Target, a ribosomal protein eL8/eL30/eS12/Gadd45 domain-containing protein from an Oscillospiraceae bacterium: MSRKIISALSLARRGGKLEMGFLASKTAVEKNRAKVIAVTSDISEGTLKKIKRVCLEGDVDIAYLPITKEDLEKQGMRSFVLCAICDDNFKNLLDKAMGEADIC

Starting binder, a nanobody: QVQLQESGGGLVQAGGSLRLSCAASGNTFSDYDMGWYRQAPGKEREFVAAILDVDIIFYADSVKGRFTISRDNAKNTVYLQMNSLKPEDTAVYYCASSQTDYWGQGTQVTVSS

Predicted starting complex, target first:
């Protein structure tokens, strides 16, 4: 379930289309590179408030991931609480992985 | 842990076909997720196709309908079947997984007109 979501992010990273962390993600939104911002479930309220403002001003949607930054580490990713996906192919891949995560 | 080796590239005329292989070694190949990427000279590496688990298969728009990704768990191998090849498909092709953090040497695909 969460493995597929993290794999989609990892593949986006391998493709050079994942910006990880607050500053890189904010920059990607401001430069119109971000197609979606994804946040972990353990993002702090303060950090979430900040990135929500960035996304509102940049007209970018937020995907709320059912994973923690520790889940990222366990699957070999760098840990972060938010990232920007900068390519529509990888945005769509993430959407598909999240849809499969909702299957009962 | 997991070692990945690309193979199957070559020279082919436009309209032709090639099948690339990504062979895994190690004990954890089954159920992990794989992607194919390519890099043409002077261009950024780009996404081609992914297989997540047994039922999520995804392609870049530029290859939809022409390329097919598949997996053979008995051989620990992921394949990329490339049909109706075009000169713009010319690139070095790489495979990657969530369990690797390196790029191999890749396999060269050259499509002549």
């Amino acid at each position: 379930m969460s493995r597929k979501i993290i794999s989609a992010l990892s593949l986006a990273r391998r493709g050079g289309k994942l910006e990880m962390g607050f500053l890189a993600s904010k920059t990607a939104v401001e430069k119109n590179r971000a197609k979606v911002i994804a946040v972990t479930s353990d993002i702090s309220e303060g950090t979430l408030k900040k990135i929500k403002r960035v996304c509102l001003e940049g007209d970018v949607d937020i995907a709320y991931l059912p994973i923690t930054k520790e889940d990222l580490e366990k699957q070999g990713m760098r840990s972060f609480v938010l990232c920007a996906i900068c390519d529509d192919n990888f945005k769509n891949l993430l959407d598909k992985a999240m849809g499969e995560a909702d299957i009962c | 842990q997991v070692q990945l080796q690309e193979s199957g590239g070559g020279l082919v005329q436009a309209g032709g076909s090639l099948r690339l292989s990504c062979a895994a070694s190690g004990n954890t190949f089954s159920d992990y997720d794989m992607g194919w990427y390519r890099q043409a000279p002077g261009k950024e590496r780009e996404f081609v196709a992914a297989i997540l688990d047994v039922d999520i298969i995804f392609y870049a728009d530029s290859v939809k309908g022409r390329f097919t990704i598949s997996r053979d768990n008995a051989k620990n191998t992921v394949y990329l079947q490339m049909n109706s090849l075009k000169p713009e498909d010319t690139a070095v092709y790489y495979c990657a997984s969530s369990q690797t953090d390196y790029w191999g040497q890749g396999t060269q695909v050259t499509v002549s007109s």

The site was largely helical. On the target, basic Arg3, Lys4, Arg14, Lys17 and Lys96 accompanied hydrophobic Leu11, Phe90 and Leu93. The nanobody met this surface with its three CDR loops and part of its framework. Its residues are numbered sequentially, not by an antibody scheme.

All structures and binding effects here were computed, not measured. Each mutant was made from, and compared with, the baseline, the best design up to that point.

## Mutant 1

With glutamine in place of Ile56 and aspartate in place of Ile57, both in CDR2, the predicted effect on affinity was strongly detrimental. Ile56 had rested against target Lys4, Lys96 and Glu100, and the Ile57 backbone had hydrogen-bonded to Lys96. The mutant could not be reliably placed, so its contacts offered no explanation.

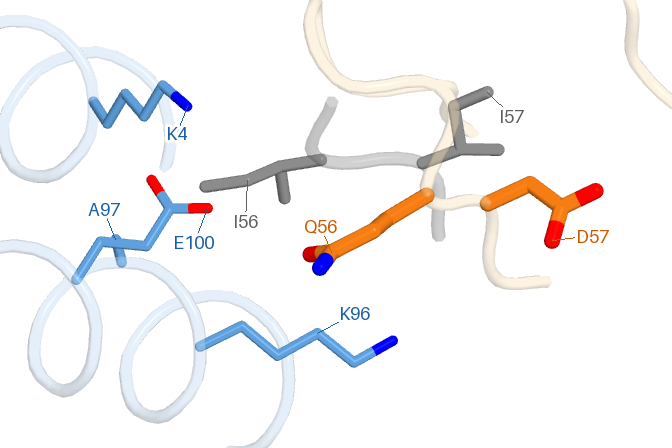
Glutamine 56 and aspartate 57 near target Lys4, Lys96, Ala97 and Glu100, with old side chains gray, new ones orange and target residues blue. In every panel, a dashed line is a polar contact in that particular model; the text follows the consensus of the predictions, so the two can differ.

## Mutant 2

The variant with glutamine in place of Asp31 (CDR1) and alanine in place of Thr100 (CDR3) was expected to bind less tightly than the baseline. Position 31 only grazed target Arg3, before and after. Alanine kept the backbone hydrogen bond to target Arg14 but lost threonine's side-chain bond, although neither edit was tested alone.

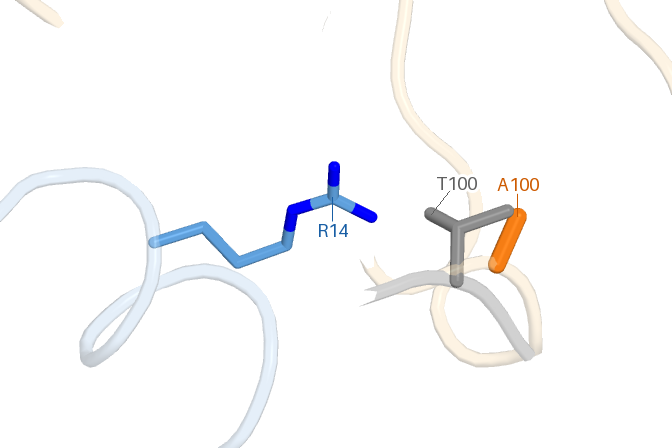
Alanine in place of Thr100, beside target Arg14.

## Mutant 3

Leucine in place of Ile57 was predicted to strengthen binding, and the mutant became the baseline. The backbone hydrogen bond to target Lys96 persisted, while neighboring Ile56 lost contact with target Lys4. These contacts did not explain the gain.

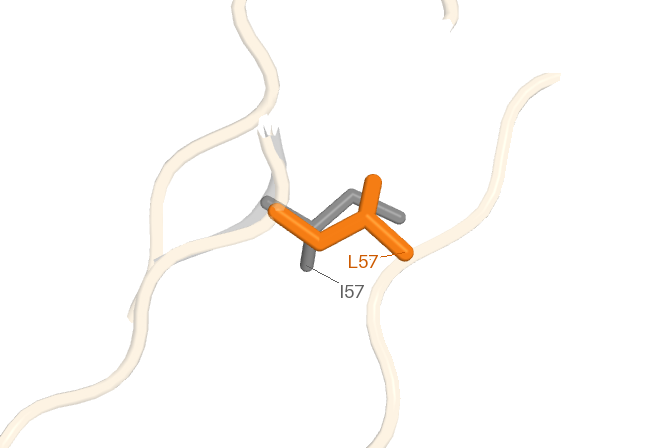
Leucine in place of Ile57, with no target residue close enough to draw.

## Mutant 4

Against the baseline, methionine in place of Leu52 with arginine in place of Asp55, both in CDR2, likely lost on binding by a wide margin. Methionine added target Ser7, Ala8 and Leu11 to leucine's partners, Lys4 and Leu93. Arginine gave up the salt bridge to target Lys4 and found no lasting partner. Binder Asp53 lost its bridge to target Arg3, while binder Asp33 gained one to Lys4. Positive charge may have suited this basic patch poorly.

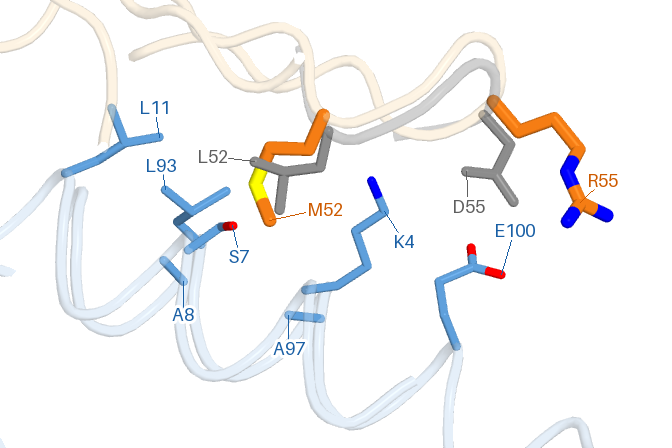
Methionine 52 and arginine 55 near target Lys4, Ser7, Ala8, Leu11, Leu93 and Glu100.

## Mutant 5

The computed effect on affinity of phenylalanine in place of Ile56 and serine in place of Thr100 was beneficial, and both edits were carried forward. Isoleucine had touched target Lys96 and Glu100; the ring also reached Lys4, Leu93 and Ala97, plausibly burying more nonpolar surface. Serine kept only the backbone bond to target Arg14. Binder Leu52 shifted from target Leu93 toward Arg3 and Ser7, and binder Asp53 replaced Asp55 in bridging to target Lys4.

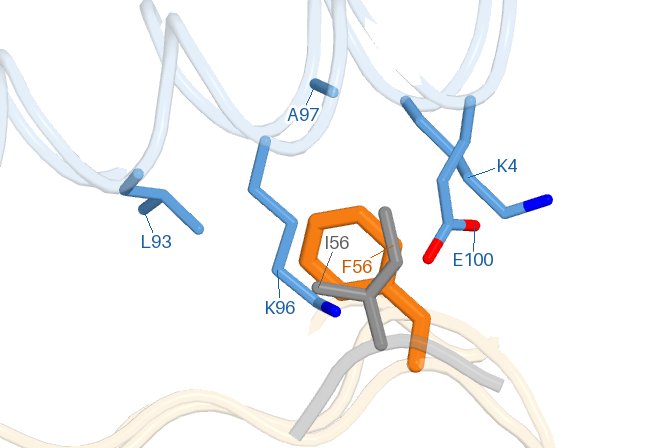
Phenylalanine in place of Ile56, among target Lys4, Leu93, Lys96, Ala97 and Glu100.

## Mutant 6

The variant with histidine in place of Asp33 (CDR1) and methionine in place of Phe58 (CDR2) was expected to bind far less tightly. Histidine kept the hydrogen bond to target Ser7 and touched Arg3 and Lys4, but removed a negative charge beside them. Methionine retained target Asn92 and Leu93 and traded Asn89 for Lys96, while binder Asp61 lost its backbone bond to target Asn89. Losing either the acid or the ring could have been responsible.

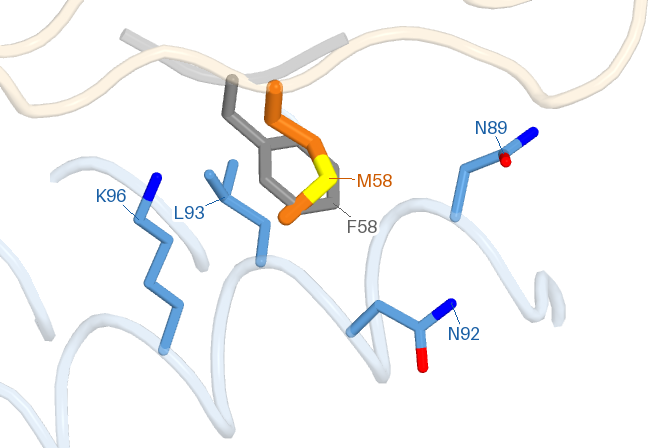
Methionine in place of Phe58, near target Asn89, Asn92, Leu93 and Lys96.

## Mutant 7

Histidine in place of Tyr32 (CDR1) with glutamate in place of Asp55 was predicted to leave binding about unchanged, and the baseline stood. Neither position engaged the target consistently, before or after, which probably explained the tolerance. Binder Asp101 gained a backbone bond to target Arg14 without evident benefit.

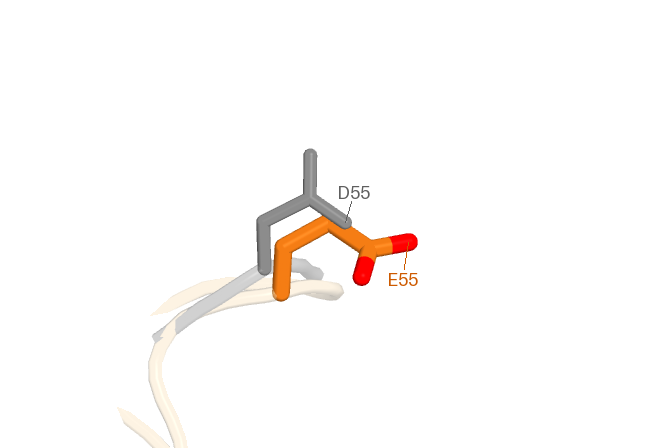
Glutamate in place of Asp55, with no target residue close enough to draw.

## Mutant 8

Against the baseline, phenylalanine in place of Ser98 (CDR3) likely lost heavily on binding. Serine had sat lightly against target Ser7, Ser10, Leu11 and Arg13. The ring lay against Ser10 and reached out to target Gln75, suggesting that it was too large for the space beside the helix.

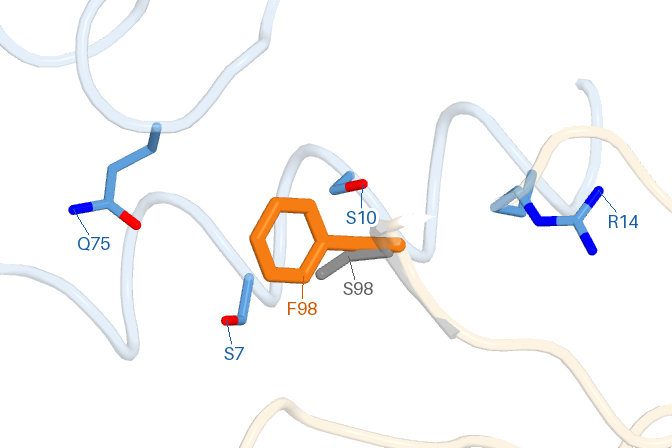
Phenylalanine in place of Ser98, near target Ser7, Ser10, Arg14 and Gln75.

## Mutant 9

For phenylalanine in place of Tyr102 (CDR3), essentially no effect on affinity was expected, and the edit was not kept. Both residues hydrogen-bonded to target Arg14 through the backbone, so the tyrosine hydroxyl appeared dispensable.

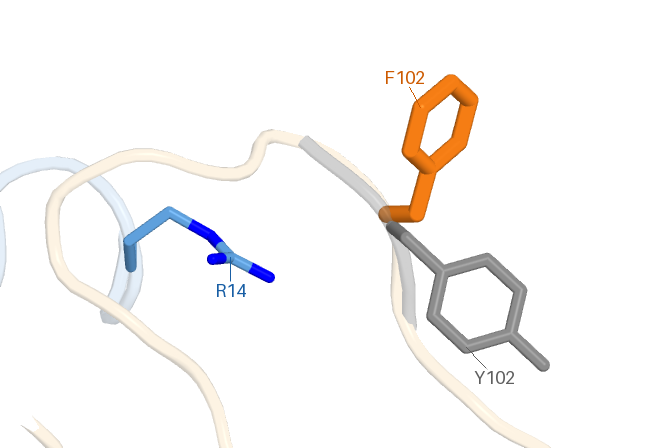
Phenylalanine in place of Tyr102, beside target Arg14.

## Mutant 10

The variant with leucine in place of Ser98 and tryptophan in place of Asp101, both in CDR3, was expected to bind less tightly. Leucine pressed on target Ser7 and Ser10, which serine had only brushed. Tryptophan lay against target Arg13 but could not reproduce aspartate's salt bridge to it. Crowding, the lost charge pair or both may have contributed.

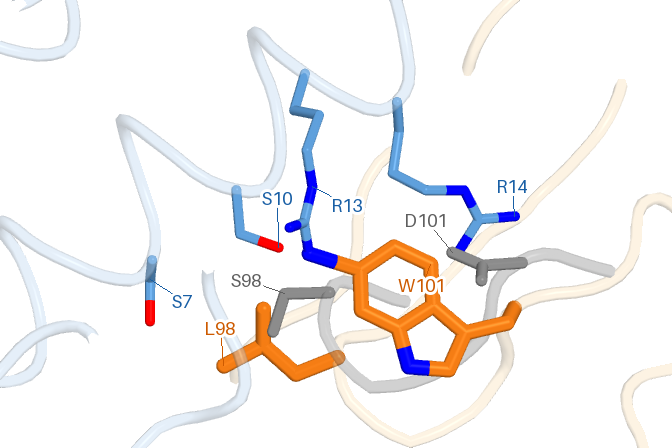
Leucine 98 and tryptophan 101 near target Ser7, Ser10, Arg13 and Arg14.

## Mutant 11

Glutamine in place of Gly35 (CDR1) with serine in place of Ala96 (CDR3) was predicted to weaken binding greatly. Both original residues had only skimmed target Leu11. Glutamine now pressed against it, serine hydrogen-bonded to target Arg14, and binder Asp33 no longer nestled against target Ser7. Added bulk and polarity beside a hydrophobic leucine may have outweighed the new bond.

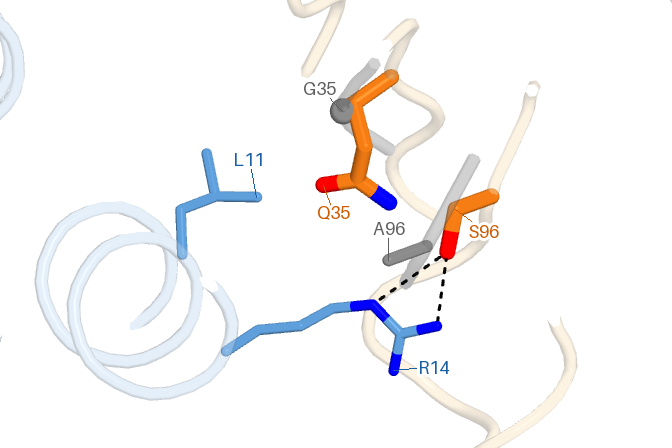
Glutamine 35 and serine 96 near target Leu11 and Arg14.

## Mutant 12

Against the baseline, phenylalanine in place of Leu52 with threonine in place of Ser100 likely tied on binding, and neither edit was adopted. The ring kept target Lys4 and Ser7 and added Ala8, Leu11 and Leu93, but leucine's backbone bond to Arg3 disappeared. Threonine restored the side-chain bond to target Arg14, while binder Asp53 fitted less closely against target Lys4. Gains and losses may have cancelled.

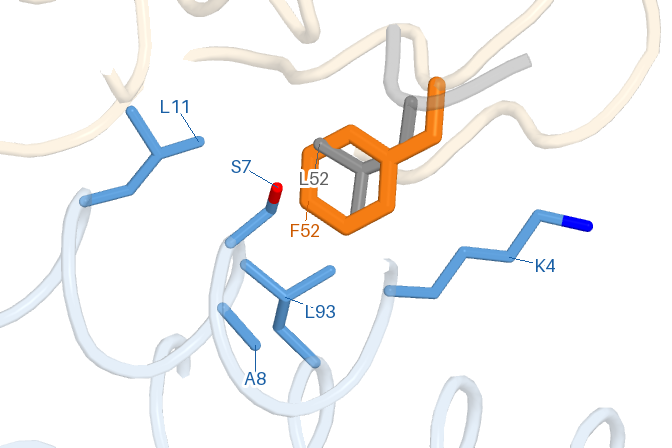
Phenylalanine in place of Leu52, among target Lys4, Ser7, Ala8, Leu11 and Leu93.

## Mutant 13

With lysine in place of Phe58, the predicted effect on affinity was strongly detrimental. The ring had covered target Asn89, Asn92 and Leu93, whereas the mutant yielded no dependable binding geometry. A charged side chain was probably a poor cover for Leu93, especially near target Lys96.

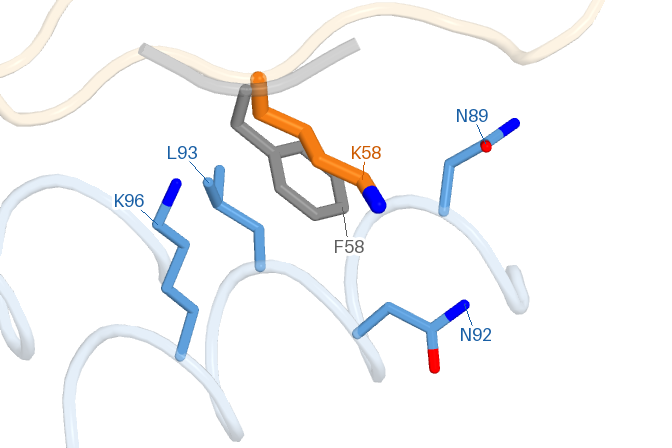
Lysine in place of Phe58, near target Asn89, Asn92, Leu93 and Lys96.

## Mutant 14

The variant with phenylalanine in place of Leu52 and alanine in place of Ser98 was expected to bind more tightly, and it became the baseline. The ring made the same contacts as in mutant 12. Alanine settled against target Ser7 and Leu11, which serine had only grazed, and formed a backbone bond to Ser10. Binder Gln99 and Asp101 gained hydrogen bonds to target Ser7 and Arg14, respectively. The earlier tie suggested that alanine mattered, but it was never tested alone.

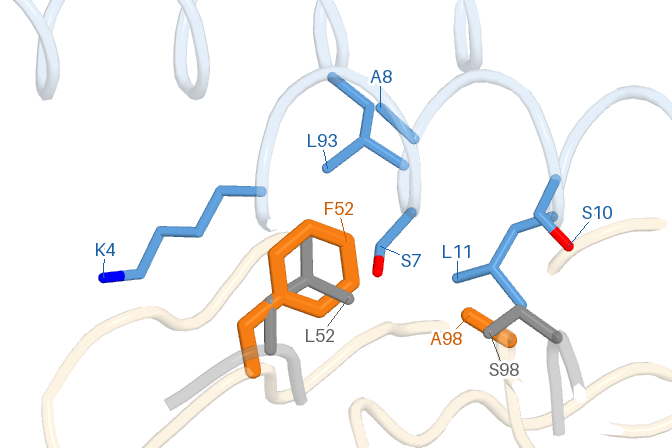
Phenylalanine 52 and alanine 98 near target Lys4, Ser7, Ala8, Ser10, Leu11 and Leu93.

## Mutant 15

Tryptophan in place of both Phe52 and Ser97 (CDR3) was predicted to weaken binding sharply. Position 52 touched the same target residues as before, and position 97 kept its backbone bond to target Arg14. Binder Ala98, however, lost its bond to target Ser10. The larger rings gained no partners and may have displaced CDR3.

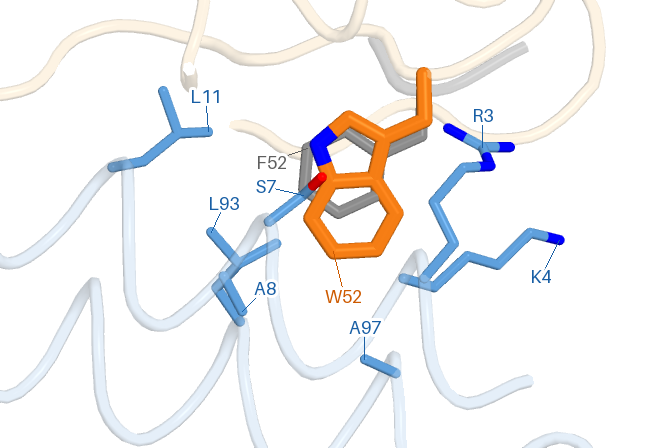
Tryptophan in place of Phe52, near target Lys4, Ser7, Ala8, Leu11 and Leu93.

## Mutant 16

Against the baseline, threonine in place of Phe52 with glycine in place of Ala98 likely lost badly on binding. Both positions fell out of stable contact, probably because the new residues were too small to reach target Ser7 and Leu11. Binder Asp33 and Glu44 also lost their salt bridges to target Arg3 and Lys17, and binder Phe56 left target Leu93.

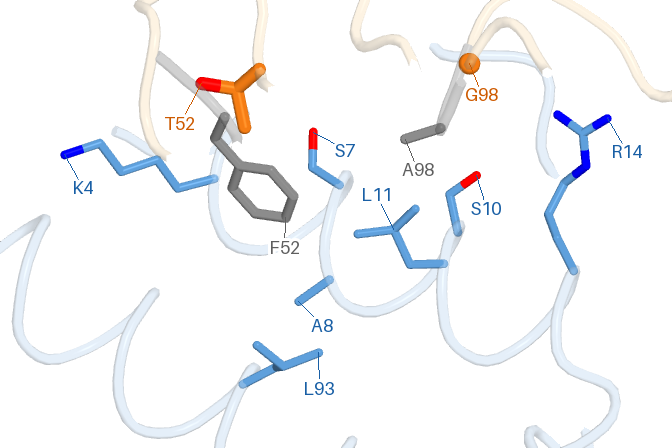
Threonine 52 and glycine 98 near target Lys4, Ser7, Ala8, Ser10, Leu11 and Leu93.

## Final design and site preferences

Mutant 14 was the best design overall: QVQLQESGGGLVQAGGSLRLSCAASGNTFSDYDMGWYRQAPGKEREFVAAIFDVDFLFYADSVKGRFTISRDNAKNTVYLQMNSLKPEDTAVYYCASAQSDYWGQGTQVTVSS

It differed from the start by Phe52, Phe56, Leu57, Ala98 and Ser100. Its predicted binding was far stronger, and its interface was modelled with confidence.

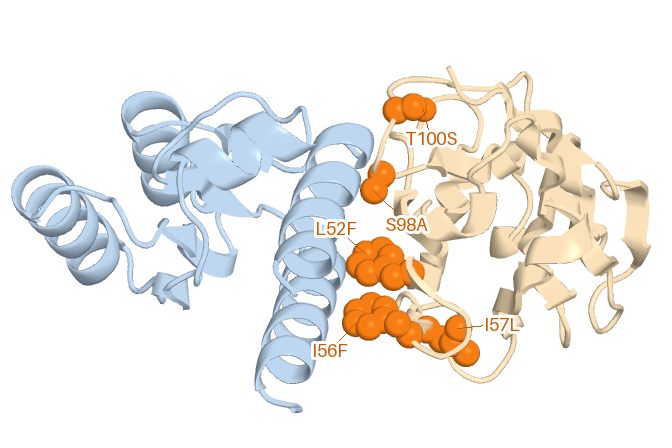
The final complex, with the target pale blue, the binder pale orange and side chains that differ from the start as orange spheres.

The predictions favored phenylalanines at binder positions 52, 56 and 58 around target Leu93, with Phe52 also reaching target Leu11. Leucine was preferred to isoleucine at 57, for unclear reasons. Binder Asp33, Glu44, Asp53 and Asp101 paired with target Arg3, Lys17, Lys4 and Arg13, respectively. CDR3 held target Arg14 mainly through backbone bonds from positions 97, 100, 101 and 102, and a small alanine appeared to suit position 98. Framework Tyr37, Phe47 and Trp103 covered target Leu11, Phe90 and Arg14 but were never varied.

The predictions most directly disfavored lysine at binder position 58 and phenylalanine at 98. Paired edits also argued, less firmly, against polar residues at 56 and 57, arginine at 55, removing the acids at 33 and 101, enlarging 35, 96 or 97, tryptophan at 52, and shrinking 52 and 98 until they no longer reached the target.